User: The target is a DUF2202 domain-containing protein from Gemmatimonadota, possibly just one domain of it: MACGADEGPVAPTVTDTELAGILLAAIQDEYHAEAVYEGVLDDFGQVLPFANIVNAEIRHSTAIARLYENRGWDVPLNEWTPVDVPHFRTIVQACAVGVEGELANIALYDDLLAGVTLPLDVLQVFSTNRAASLEHHLPAFERCSEGVWTSG

The starting binder is a nanobody, numbered sequentially along its chain: QVQLQESGGGLVMTGGSLRLSCAVSGRTDGIRTTAWFRQAPGKEREFVSGMRRYSGSTYSADSVKDRFTISRDKTKNTVYLQMNSLKPEDTAVYYCAAGPYLLTSGGTPDEYFDYWGQGTQVTVSS

Predicted starting complex, target first:
Amino acid sequence: MACGADEGPVAPTVTDTELAGILLAAIQDEYHAEAVYEGVLDDFGQVLPFANIVNAEIRHSTAIARLYENRGWDVPLNEWTPVDVPHFRTIVQACAVGVEGELANIALYDDLLAGVTLPLDVLQVFSTNRAASLEHHLPAFERCSEGVWTSG
Amino acid sequence: QVQLQESGGGLVMTGGSLRLSCAVSGRTDGIRTTAWFRQAPGKEREFVSGMRRYSGSTYSADSVKDRFTISRDKTKNTVYLQMNSLKPEDTAVYYCAAGPYLLTSGGTPDEYFDYWGQGTQVTVSS
């Protein structure tokens, strides 16, 4: 039962073992960012952009957790705490680290999206999370690292 | 699943004190905030006081921050609301709530909370 001509080469379909590792890398990065940003809020109070972005990181990890749950897989625990991550002396310093963290997050999603064919639900979550980091979080931290921040 | 059970409500005279308890059981690994809300007759449910799971940092609504204190006993998985200098306007059903989002000073809307107790009545008489 032929359906038509084959297209050119496509990326290999991800195995379950590969996918679990890919989801783990993504969720651990979101968990780590959450812990760092909560630590800043613990140290400095409810300062922007951290007060807004920390809950976005929680939404990102929750979306990834649903990808595990939809497959009947156990969701990895968030074992990071705000105590176990670096702390900063100033809000501007924390924001500069936020810039580096968001850039690393964007690069991670680029790496995870390459090399294999991912299921559509995974692609949607990763693309949405990456877009939030690129289009919203990174510019907010860049402004803050230049000294533009407010108490929330 | 997380289960929340409030206790400690009752009738108290104006100026009196009451301590509410919220027993938390079940799988709490995704919970970041535990909070108290209240709903007076004919009014919308409103935030009273909340606590971050890990740091224990708290925030209370301006109307109660000088009179109400949230606290916890980690060994009993119980969160408390100490209510002092009670007024008739504090009369309400008080709810314990727990959810995945971090407590912030910009308000924590009730849609941020996935789990709710059945409520406990507090009545403050003249």

Where does it sit?

Model: On a mostly helical surface. Target E34, E38 and D42 form an acidic stretch, V54, N55, I58 and R59 offer a packing surface, and Q46 lies in a loop. The nanobody reaches the acidic stretch with R32 in CDR1 and R52 and S55 in CDR2, and the packing surface with Y101 and L102 in CDR3. All structures and outcomes here are computed predictions rather than measurements. Each variant is compared with the baseline, the best design so far.

User: What's the likely effect of T34M with S105E?

Model: Likely a large loss in binding. Binder T34 in CDR1 has no steady target contact, while S105 in CDR3 packs against target Q46. The variant yields no reliable bound structure, so contacts cannot show which substitution is responsible.

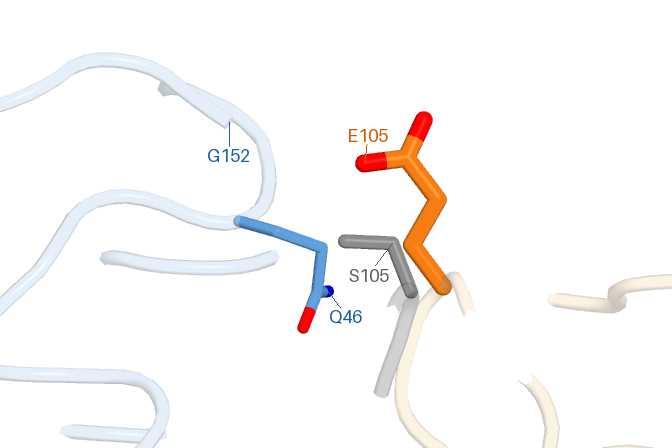
S105E is shown with target Q46 and G152, the old side chain in gray, the new in orange and target residues in blue. Only one of the repeated predictions is pictured each time, with dashes for its possible hydrogen bonds; the discussion ignores those that don't recur across predictions.

User: Would you expect Y54S with G107N to destabilise the complex?

Model: No, the complex is likely stabilised. Binder Y54 in CDR2 rests against target P82, whereas serine hydrogen-bonds to target E38, and a small hydroxyl group plausibly suits that acidic neighbour. Binder Y59 also gains packing against target Q46. CDR3 position 107 has no steady contact before or after, though its contribution cannot be separated. Both substitutions enter the baseline.

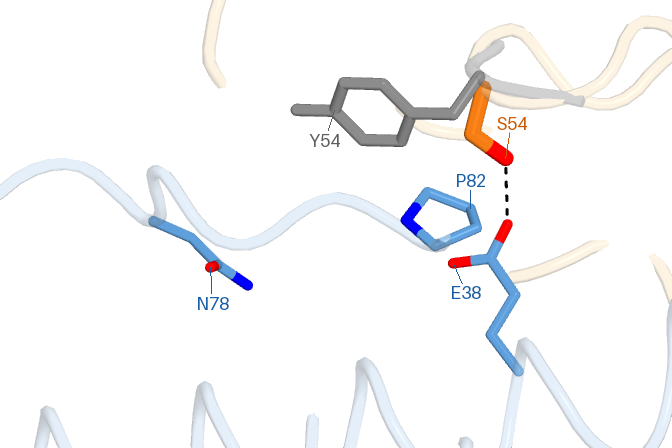
Y54S is shown with target E38, N78 and P82.

User: Can a variant with R32N, S105N and Y112N out-bind the baseline?

Model: No, it is predicted to fall far short. Binder R32 forms a salt bridge with target E34 and packs against E34 and I58; the shorter, neutral asparagine keeps only a hydrogen bond to E34. In CDR3, positions 105 and 112 lose their light contacts with target Q46 and N55, and binder Y59 comes away from Q46. Losing the arginine's charge and reach is a plausible cause, but it isn't isolated here.

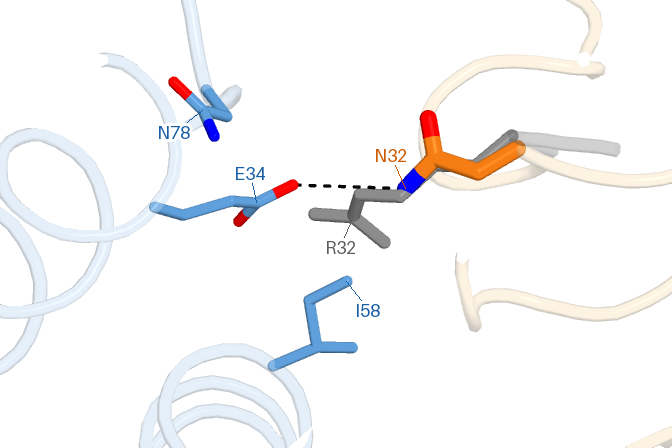
R32N is shown with target E34, I58 and N78.

User: Is binding better after P100V with Y101L, or not?

Model: Better, yes, by prediction. Leucine at binder 101 packs against target N55, I58 and R59 just as tyrosine does, so an aromatic ring seems unnecessary. Valine at 100 keeps proline's faint contact with I58 and also brushes T62. Replacing proline may let CDR3 settle differently, but these similar contacts don't clearly explain the gain. The pair is carried forward.

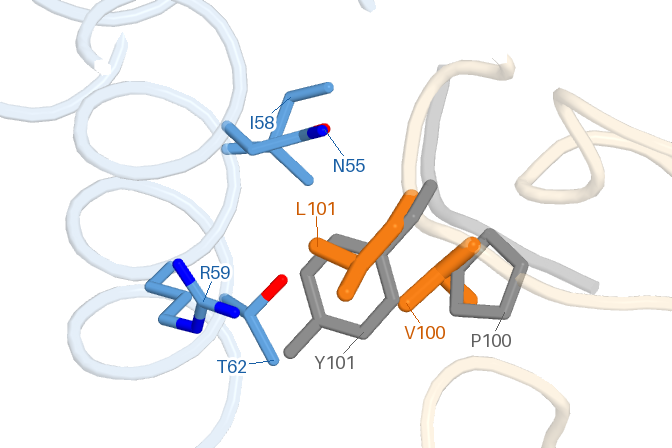
Y101L and P100V are shown with target N55, I58, R59 and T62.

User: Should S54I, L102T and Y112W together be considered a gain-of-binding variant?

Model: No, the prediction is a heavy loss of binding, with no dependable pose. In the baseline, binder S54 hydrogen-bonds to target E38, L102 packs against E38 and V54 while its backbone bonds to N55, and Y112 grazes N55 and R59. Isoleucine lacks serine's hydroxyl, threonine offers less hydrophobic surface than leucine, and tryptophan adds bulk. Any of these could contribute.

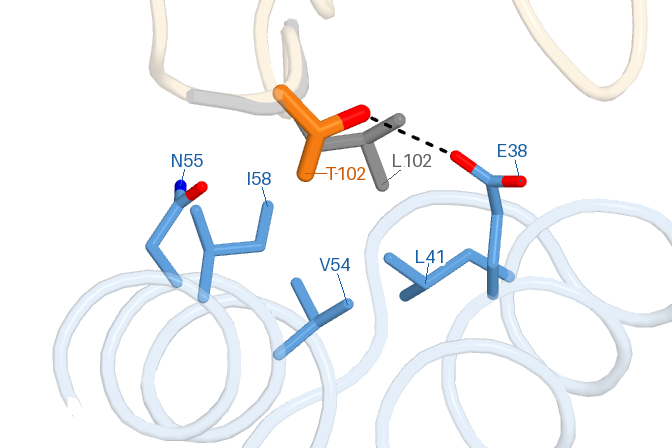
L102T is shown with target E38, L41, V54, N55 and I58.

User: Does the variant with L101A and Y112I bind less well than the baseline?

Model: Yes, less well in the prediction. Binder L101 lies against target N55, I58 and R59, but alanine only just reaches N55. Position 112 also loses its light contacts. A new hydrogen bond from binder S57 to target D42 apparently doesn't make up for the missing packing.

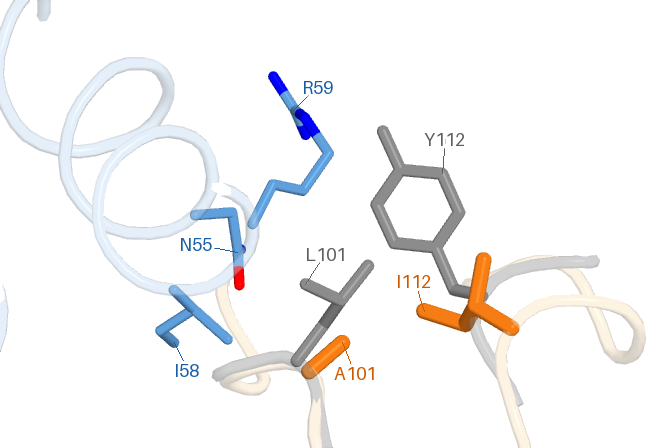
L101A and Y112I are shown with target N55, I58 and R59.

User: What's the likely effect of S54T with L101M?

Model: Likely no real change in binding. Threonine retains a hydroxyl and the hydrogen bond to target E38. Methionine still packs against target N55 and R59, though no longer I58, and binder S55 gains a hydrogen bond to target D42. Both look like tolerable exchanges, unless their effects cancel. The baseline stays.

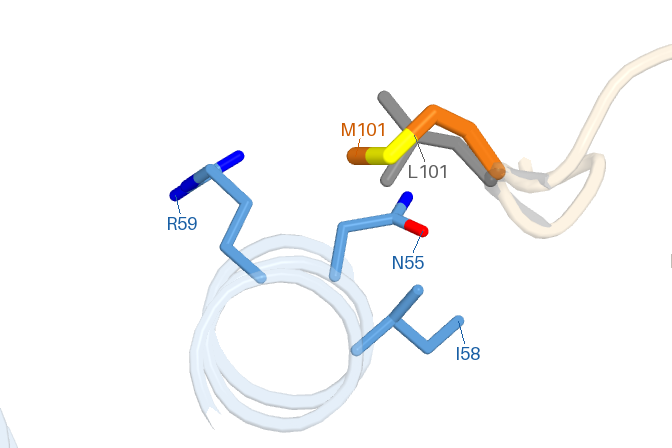
L101M is shown with target N55, I58 and R59.

User: Would you expect R52P, Y59F and S105G to destabilise the complex?

Model: Yes, the complex is likely destabilised. Proline at binder 52 gives up the salt bridge to target D42 and may constrain CDR2. Phenylalanine at 59 packs more fully against target Q46, which position 105 still touches lightly. Binder R53 gains salt bridges to target E34 and E38, yet the variant does worse, which suggests that the D42 pairing or the loop's shape matters.

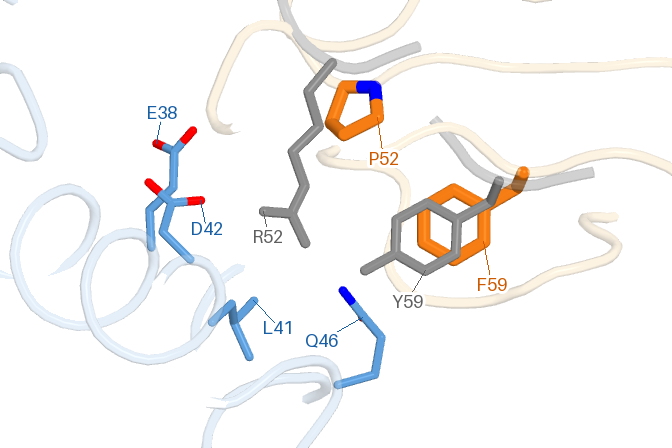
R52P and Y59F are shown with target E38, L41, D42 and Q46.

User: Can R32Y with L102K out-bind the baseline?

Model: No, it is expected to fall well short, and no credible complex emerges. Tyrosine cannot reproduce binder R32's salt bridge to target E34. Lysine brings a charge to where binder L102 packs against target V54 and E38. Although it might pair with E38, burying it beside valine could be costly. Either substitution could be responsible.

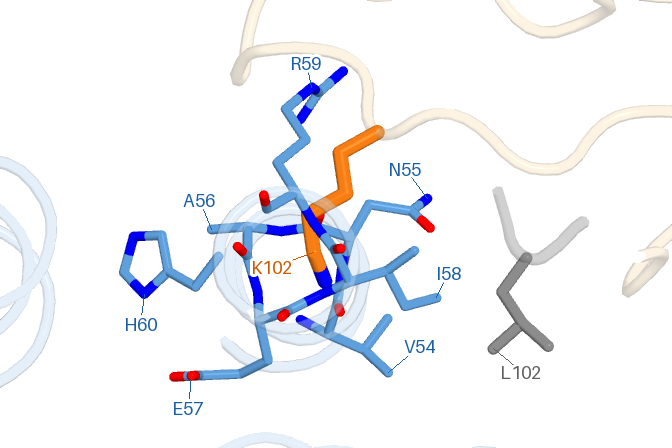
L102K is shown with target V54, N55, I58 and R59, the variant laid onto the earlier design's pose.

User: Is binding better after S55H with L102G, or not?

Model: It's predicted to be much worse, with no trustworthy pose. Binder S55 makes only slight contact with target D42, and histidine may crowd that spot. Glycine removes the whole side chain that L102 lays against target E38 and V54. Every L102 replacement so far accompanies a large loss, pointing to leucine's importance, though always alongside other substitutions.

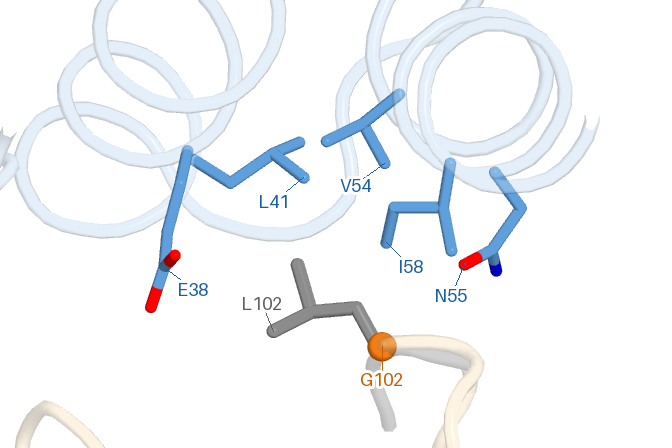
L102G is shown with target E38, L41, V54, N55 and I58, the variant laid onto the earlier design's pose.

User: Should P109S be considered a gain-of-binding variant?

Model: Yes, it gains binding in the prediction. Neither residue at this CDR3 position makes steady target contact, but binder S55 and S57 gain hydrogen bonds to target D42, and S105 packs against Q46. The effect appears indirect: removing proline's backbone constraint may help the loops seat themselves. P109S joins the baseline.

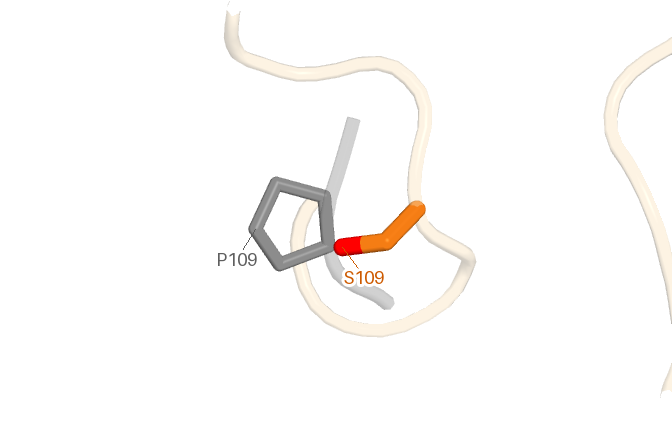
P109S is shown with no target residue close enough to be drawn.

User: Does the variant with S54R, G99A and S105E bind less well than the baseline?

Model: No, it is predicted to bind better, and becomes the baseline. Where binder S54 has a hydrogen bond to target E38, arginine forms salt bridges to E34 and E38, packs against A35, E38 and P82, and hydrogen-bonds to the backbone of W80. A long, positive side chain suits this acidic patch and is the likeliest contributor, though it isn't tested alone.

Position 99 in CDR3 stays without steady contact. E105 keeps serine's packing and backbone hydrogen bond with target Q46 but loses a bond to the backbone of G152. Its acceptance here casts suspicion on T34M in the first variant, although the surrounding sequence differs.

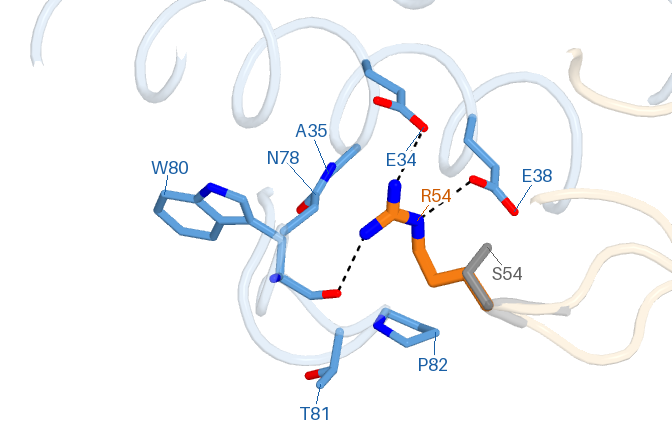
S54R is shown with target E34, A35, E38, W80 and P82.

User: What's the likely effect of R32I?

Model: Likely a large loss in binding, with no reliable pose. Binder R32 now forms a salt bridge to target E34, packs against I58 and hydrogen-bonds to S61. Isoleucine is hydrophobic but can make neither polar interaction. Because this substitution comes alone, it is the clearest evidence that the design depends on that arginine.

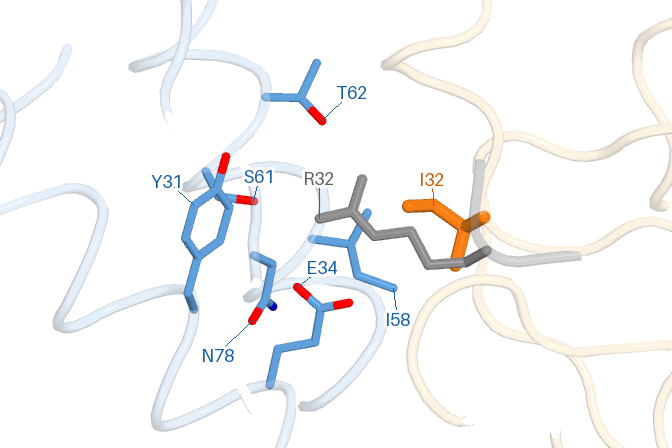
R32I is shown with target E34, I58 and S61.

User: Would you expect R32N, R54Y and T104S to destabilise the complex?

Model: Yes, it is likely destabilised severely, and no convincing bound structure remains. The variant removes both binder arginines that pair with target E34, along with R54's salt bridge to E38. Binder T104 in CDR3 only skims target Q46, A51 and N55, so the lost positive charges are the more plausible explanation.

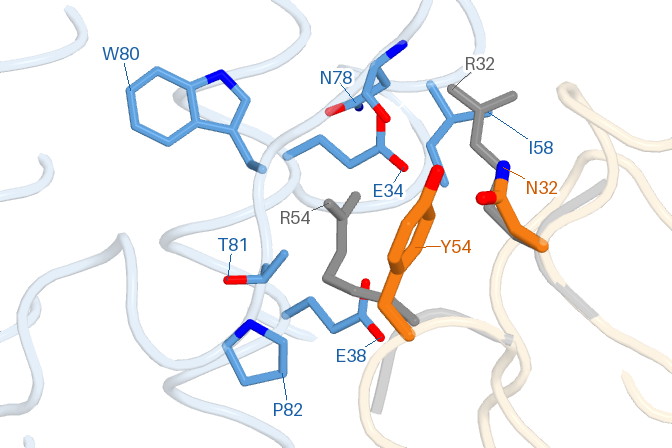
R54Y and R32N are shown with target E34, E38, I58, W80 and P82, the variant laid onto the earlier design's pose.

User: Can the L101I variant out-bind the baseline?

Model: No, it falls short in the prediction. Leucine packs against target N55, I58 and R59, while isoleucine merely grazes N55 and I58. The two are equal in size, but isoleucine branches nearer the backbone, so shape and reach probably matter here.

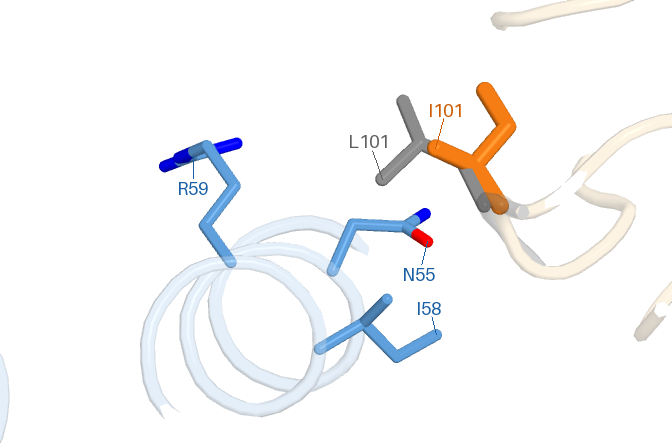
L101I is shown with target N55, I58 and R59.

User: Which design is best overall?

Model: The one carrying Y54R, G99A, P100V, Y101L, S105E, G107N and P109S relative to the start: QVQLQESGGGLVMTGGSLRLSCAVSGRTDGIRTTAWFRQAPGKEREFVSGMRRRSGSTYSADSVKDRFTISRDKTKNTVYLQMNSLKPEDTAVYYCAAAVLLLTEGNTSDEYFDYWGQGTQVTVSS

It is predicted to bind far better than the starting nanobody, with a confidently modelled interface. In CDR1, it also has a salt bridge from R27 to target E69, and D29 packs against target L77.

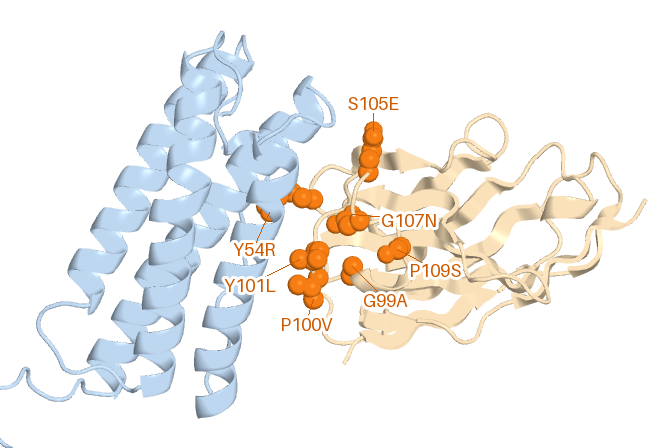
The whole final complex is shown with the target in pale blue, the binder in pale orange and side chains differing from the start as orange spheres.

User: So what does this target want from a binder?

Model: The predictions favor arginines facing the acidic stretch: binder R32 at target E34, R54 at E34 and E38, and R52 at D42, supported by hydrogen bonds from S55 and S57. They favor leucine at binder 101, against target N55, I58 and R59, and at 102, against E38 and V54. Methionine appears tolerable at 101, serine or glutamate can meet target Q46 from 105, and serine is preferred to proline at 109.

They argue against replacing R32, shortening the side chain at 101 or branching it near the backbone. Less certainly, since those substitutions come in groups, they also disfavor proline at 52 and small, polar or charged residues at 102.